User: The target is a four helix bundle protein from the Parcubacteria group.

Target sequence: MKILRFEDLNIWKESLVITKEIYDFTARPYFAKDFDLRSQLRRSVISISPNIVEGFEKRNNNEFVRFLRIAKGSAGEARNQLYIALTVGYITQADFDRADNKL

Starting minibinder: MITRLLRIYARFQRVDDFLEENEGEEPSFEEILEALNGPDEDEHDPEVYRELNEDLDEILAIALGLDPEELRRRRRRQ

Co-folded model of the target and the binder:
Amino acid sequence: MKILRFEDLNIWKESLVITKEIYDFTARPYFAKDFDLRSQLRRSVISISPNIVEGFEKRNNNEFVRFLRIAKGSAGEARNQLYIALTVGYITQADFDRADNKL
Amino acid sequence: MITRLLRIYARFQRVDDFLEENEGEEPSFEEILEALNGPDEDEHDPEVYRELNEDLDEILAIALGLDPEELRRRRRRQ
Repeated sequence: MKILRFEDLNIWKESLVITKEIYDFTARPYFAKDFDLRSQLRRSVISISPNIVEGFEKRNNNEFVRFLRIAKGSAGEARNQLYIALTVGYITQADFDRADNKL
Repeated sequence: MITRLLRIYARFQRVDDFLEENEGEEPSFEEILEALNGPDEDEHDPEVYRELNEDLDEILAIALGLDPEELRRRRRRQ
């Protein structure tokens, strides 16, 4: 598929799917009560897509790279926070490893 | 969850790797897009993209209060 708009980007699609997954997991009763970790994880994952979009829409190579690097940082932050959630027992190892499981 | 997030992170890293390898040359917008969105050398399986689109359809079905199978039927009728 030719890339004409940010909705055509697979990484943008992936960022929405991971955002939904994280919102579902952080809505579990035990996780939802940890307002600090829930807020941090949701904030970092939700930041991935708008940085992709802003960089894409600038149509300037330096700005695109700059925003993609910000999005990369947000993805790394979310990754760290998933490790924290696993460590404190809010998600299982199976949850953590699951790539495409929506259940 | 971690696999999808690693995949996302790896795509951003692929852009950085491309820029490092081509330091001193001005990349085109299309070259940056290829690094970001193009297939990996080992990702020639169309199943990966089908699964991504199915994941999005499921998200949309939940938002609309529809069975994902019902959403797929609606799309086929268009």

Reply: All structures and binding changes here are predictions, not measurements.

User: The first round mutates the binder's Leu5 to Ile and Leu36 to Phe. What happens?

Reply: Leu5 rests on the target's Ile18, Ala75, Ala78 and Arg79, and Leu36 on its Ile11 and Leu68. Computed binding goes down, so the start remains the reference. The mutant cannot be placed reliably, and neither mutation can be singled out.

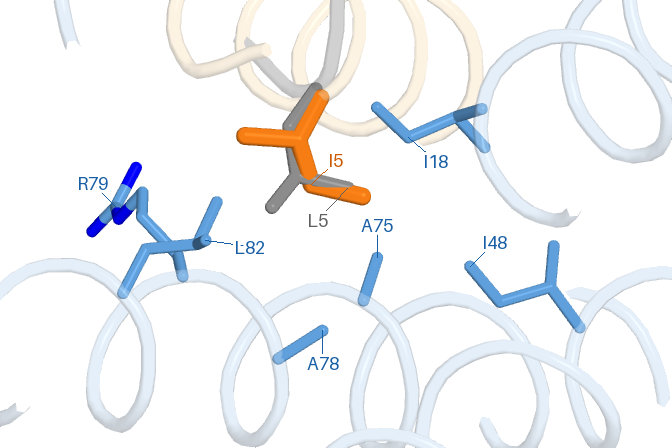
Leu5 to Ile near target Ile18, Ala75 and Arg79, with the old side chain gray, the new orange and target residues blue. Only one of the repeated predictions is pictured each time, with dashes for its possible hydrogen bonds; the text counts only contacts that most of the models share.

User: What about Met1 to Lys with Tyr9 to Asp?

Reply: Met1 nestles among the target's Ile18, Glu21, Phe25, Leu82 and Asp95, while Tyr9 covers its Lys72, Ala75 and Gly76. Computed binding falls, and both are dropped. Asp9 forms a salt bridge with Lys72, but Lys1 finds no stable partner. Losing nonpolar packing at either position could be responsible.

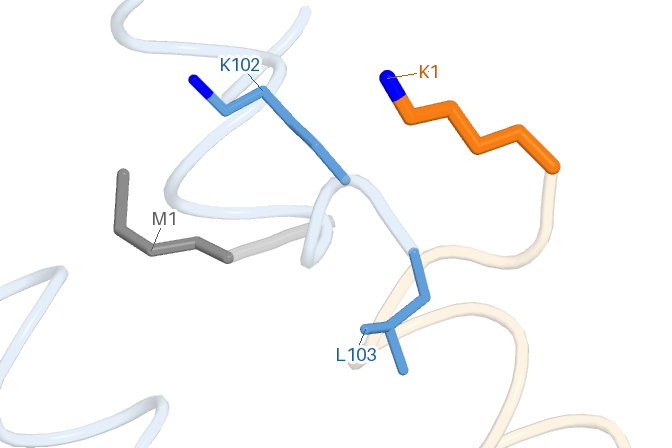
Met1 to Lys, with the old binder overlaid on the new pose, near target Lys102 and Leu103.

User: And Pro27 to Val?

Reply: This loop proline hydrogen-bonds through its backbone to the target's Asn61. Computed binding goes up, making this the reference. Val27 keeps the bond, and binder Leu36 now reaches target Phe64. A more flexible loop may let the second helix settle closer.

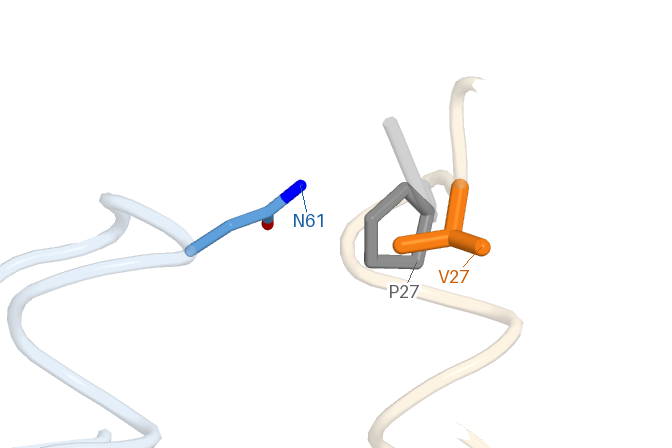
Pro27 to Val beside target Asn61.

User: How does Tyr9 to Phe fare?

Reply: In the reference, this first-helix tyrosine lies against the target's Lys72 and Gly76. Computed binding holds steady, so Tyr9 stays. Phenylalanine still touches Lys72, suggesting the hydroxyl adds little.

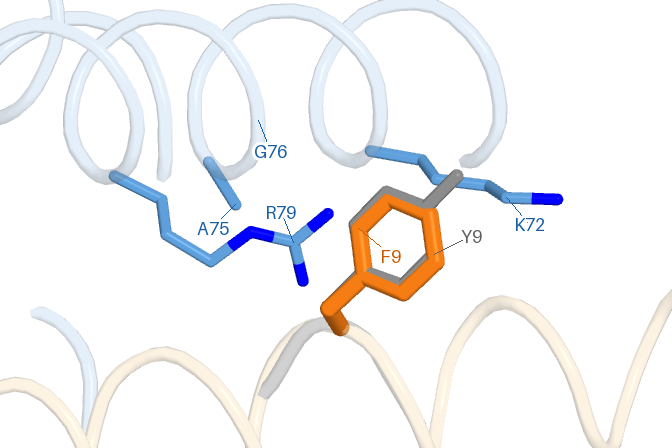
Tyr9 to Phe near target Lys72 and Gly76.

User: What does Leu19 to Ile do?

Reply: Leu19, further along that helix, touches the target's Val65. Computed binding is about the same, and the reference stands. Isoleucine keeps the contact, so either nonpolar shape seems acceptable.

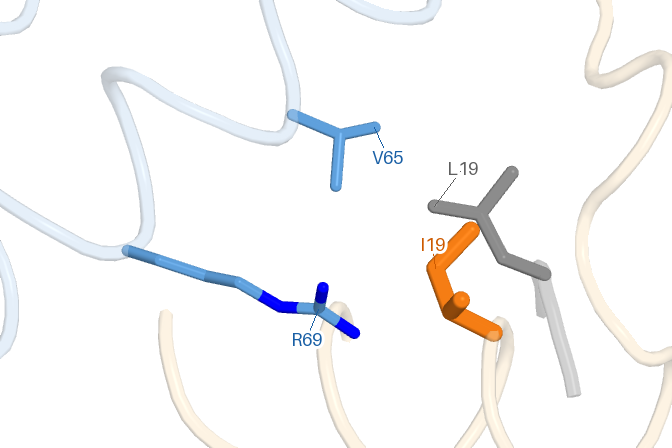
Leu19 to Ile beside target Val65 and Arg69.

User: And Arg7 to Lys?

Reply: Arg7 forms a salt bridge with the target's Glu14. There is no real change in computed binding, and Arg7 remains. Lysine makes the same bridge, which probably explains the tie.

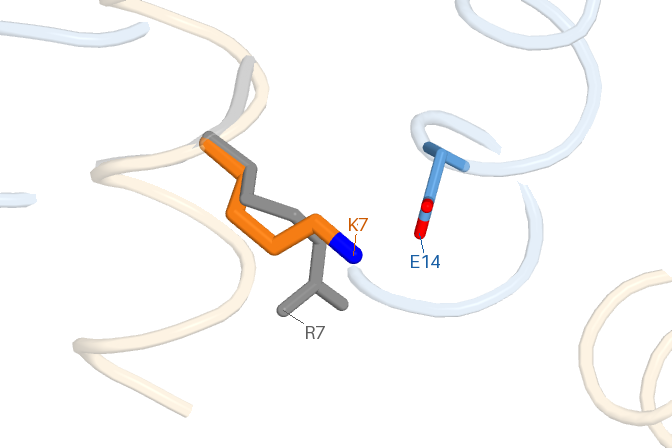
Arg7 to Lys beside target Glu14.

User: What about Leu5 to Arg with Leu56 to Arg?

Reply: Leu5 sits in the target patch around Ile18, Ala78 and Leu82, and third-helix Leu56 meets the target's Lys13 and Leu16. Computed binding stays level, and neither is kept. The binder shifts: its Arg5 only grazes target Asn101, while Arg56 hydrogen-bonds to target Asn10 but lies near the like-charged Lys13. New contacts from binder Ile8 may offset packing lost by Met1.

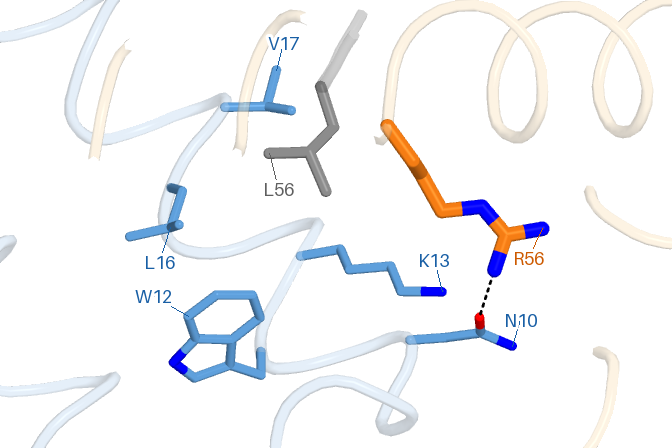
Leu56 to Arg near target Asn10, Lys13 and Leu16.

User: How about Arg7 to His?

Reply: This replaces the arginine paired with target Glu14. Computed binding is essentially unchanged, as is the reference. Histidine hydrogen-bonds to Glu14 instead, so a polar partner may suffice without a full charge.

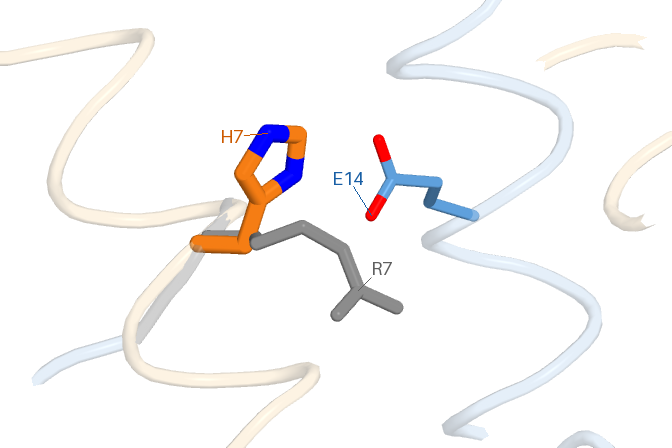
Arg7 to His beside target Glu14.

User: What happens with Ile59 to Asn?

Reply: Ile59, in the third helix, leans on the target's Val17 and Lys20. Computed binding rises, and Asn59 joins the reference. It keeps only the Val17 contact, but binder Asn53 and Leu56 now reach target Asn10 as other contacts fade. The gain may come from this helix repositioning.

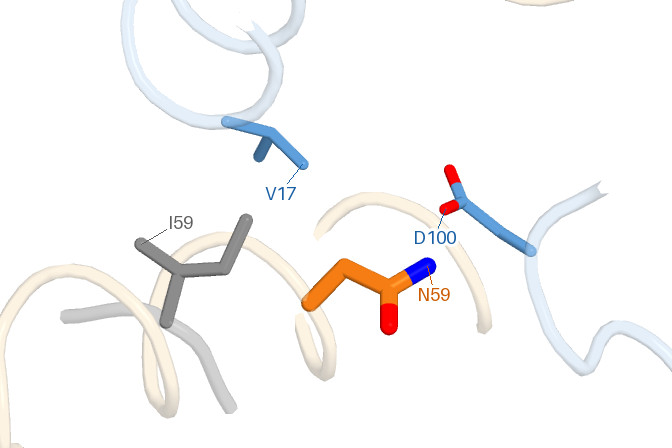
Ile59 to Asn, with the old binder overlaid on the new pose, near target Val17 and Asp100.

User: And Leu60 to Lys?

Reply: In the reference, Leu60 lies across the target's Lys13, Leu16 and Val17. Down goes computed binding, so Leu60 stays. The lysine ends up elsewhere, at target Phe96 and Asp97, and binder Asn53 and Leu56 lose their hold on target Asn10. The leucine probably anchors this helix better than the new salt bridge to Asp97 can.

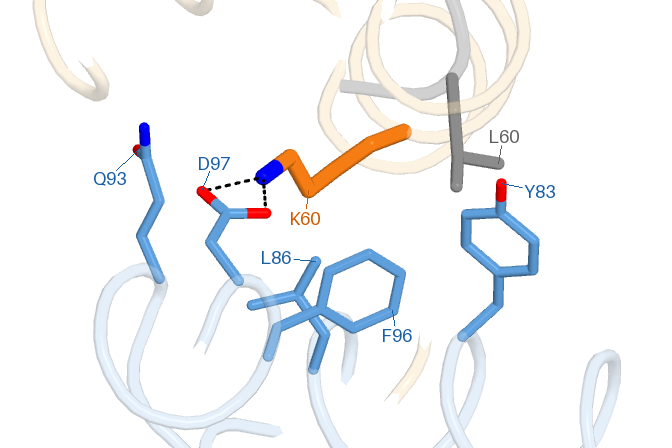
Leu60 to Lys, with the old binder overlaid on the new pose, near target Phe96 and Asp97.

User: What does Met1 to Ile do?

Reply: Met1 fills the target's pocket around Ile18, Phe25 and Leu82. Computed binding drops, and methionine is retained. Isoleucine keeps most of that packing and adds target Ile22 and Phe96, so the contacts don't explain the loss. Perhaps a flexible, unbranched side chain fits more comfortably.

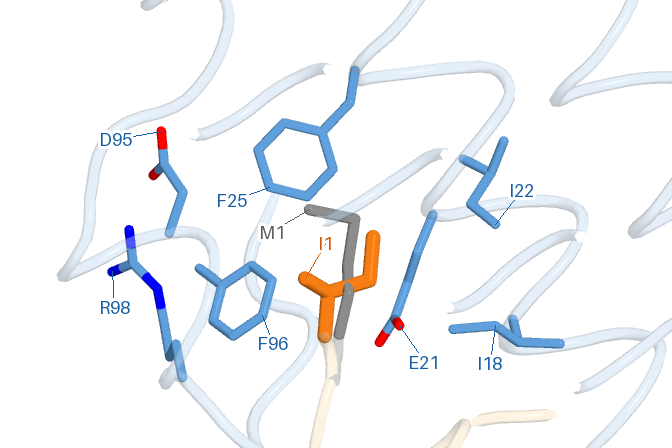
Met1 to Ile among target Ile18, Ile22, Phe25 and Phe96.

User: What about Leu6 to Asn with Glu58 to Leu?

Reply: Leu6 touches the target's Arg79, while third-helix Glu58 has no lasting partner. Computed binding goes up, and both enter the reference. Asn6 hydrogen-bonds to Arg79, and Leu58 lies against the target's tail, Asn101 to Leu103. Binder Asp55 and Asn59 also gain polar bonds there. Securing the tail plausibly helps, though neither mutation can be credited alone.

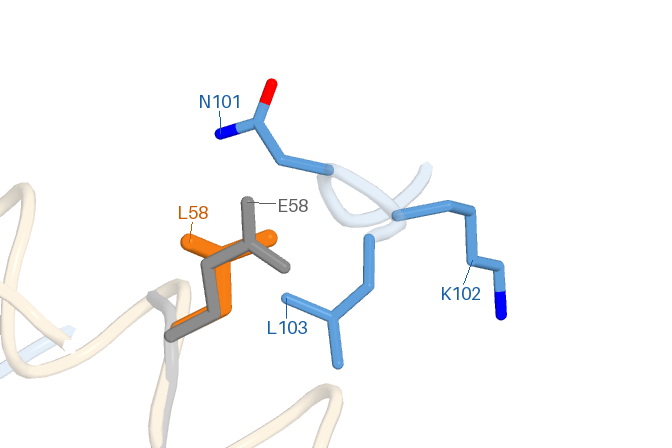
Glu58 to Leu beside target Asn101, Lys102 and Leu103.

User: And Glu43 to Leu with Asp67 to Thr?

Reply: Both sit in loops, without consistent target contact. Computed binding declines, and the pair is discarded. Neither replacement engages the target, while binder Ile2 loses target Leu82 and Tyr83, so the effect looks indirect.

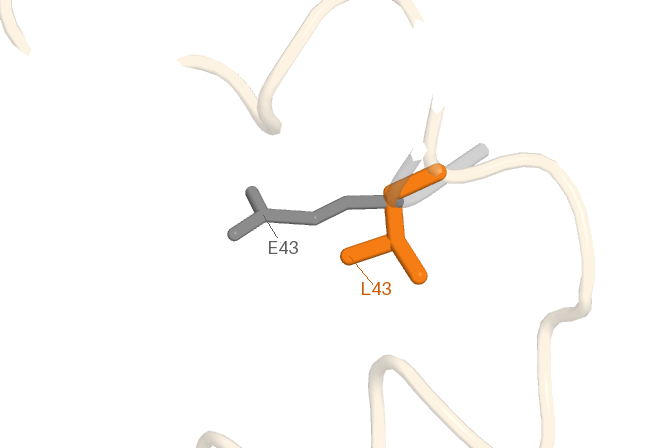
Glu43 to Leu, with no target residue close enough to show.

User: How does Asn37 to Asp fare?

Reply: Asn37, in the second helix, touches the target's Leu9 and hydrogen-bonds to the backbone of its Asn10. Computed binding hardly moves, so Asn37 stays. Aspartate adds a bond to the target's Ile11 backbone, perhaps balanced by contacts lost at the tail.

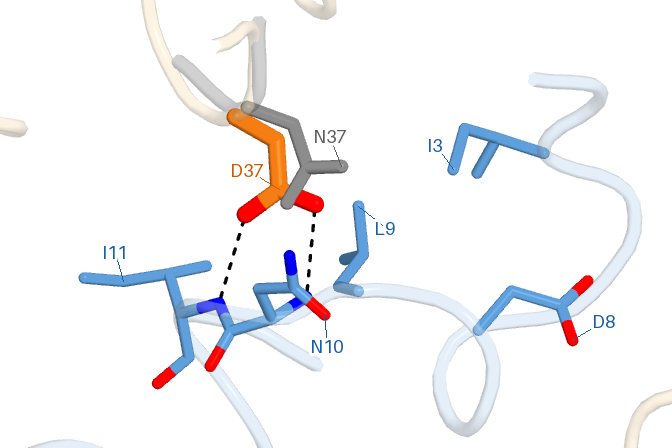
Asn37 to Asp near target Leu9, Asn10 and Ile11.

User: What about Glu43 to Leu with Val48 to Phe?

Reply: Neither Glu43 nor third-helix Val48 holds on to the target. Computed binding goes down, leaving the reference in place. The replacements find no steady partners, and binder Arg4 loses its salt bridge to target Asp100. Added nonpolar surface may be wasted here.

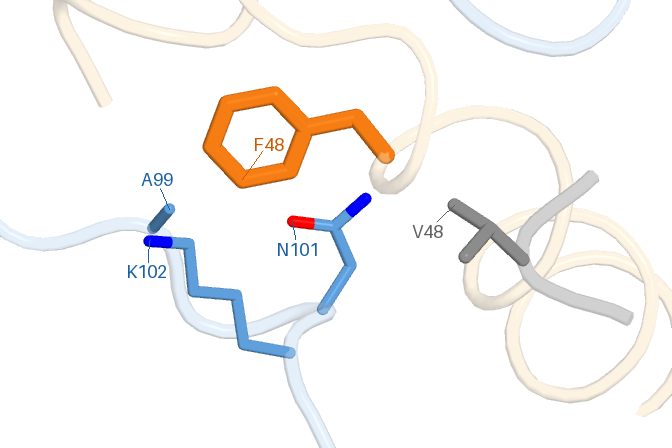
Val48 to Phe, with the old binder overlaid on the new pose, near target Ala99, Asn101 and Lys102.

User: And Glu43 to Leu alone?

Reply: Glu43 lies off the interface. Computed binding falls, so it stays. Leucine makes no stable contact either, yet binder Asp55 and Leu58 lose target Lys102. This mutation could account for both paired losses involving it, perhaps by altering the loop or removing charge that complements the target's basic residues.

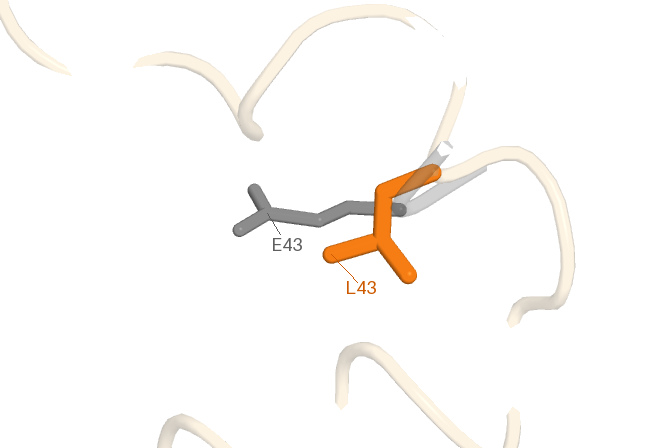
Glu43 to Leu, with no target residue within drawing range.

User: Which design is best overall, and what does this target want?

Reply: The best carries Leu6 to Asn, Pro27 to Val, Glu58 to Leu and Ile59 to Asn. Its computed binding is far above the start's, with a confidently modelled interface.

Final sequence: MITRLNRIYARFQRVDDFLEENEGEEVSFEEILEALNGPDEDEHDPEVYRELNEDLDLNLAIALGLDPEELRRRRRRQ

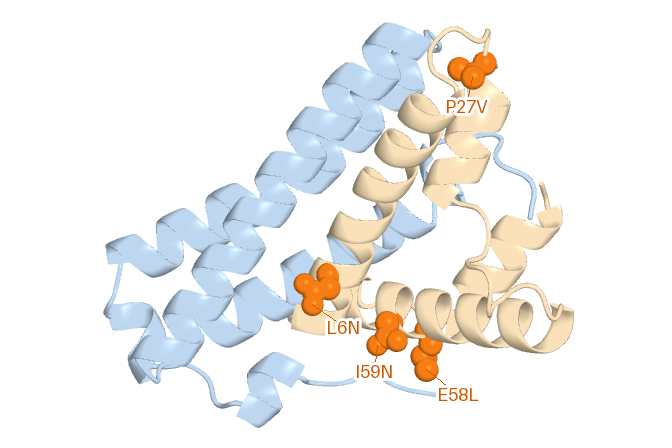
The final complex, with the target pale blue, the binder pale orange and the mutated side chains as orange spheres.

The predictions favor nonpolar anchors ringed by polar partners. Binder Met1, Ile2 and Leu5 cover the target's Ile18, Phe25 and Leu82 region. Binder Phe12, Phe29, Leu33 and Leu36, never mutated individually, cover the face bearing target Ile11, Phe56, Phe64 and Leu68. Around them, binder Arg4 and Arg7 pair with target Glu14, and binder Asp16 with target Arg69 and Lys72.

On the binder, they also favor Val27 over proline, leucine at 60, a polar Asn59, and Asn6 together with Leu58, which meets the target's tail. Positions 7, 9, 19 and 37 tolerate similar side chains. They disfavor isoleucine at 1, lysine at 60, and leucine in place of Glu43, even though that loop residue sits outside the interface.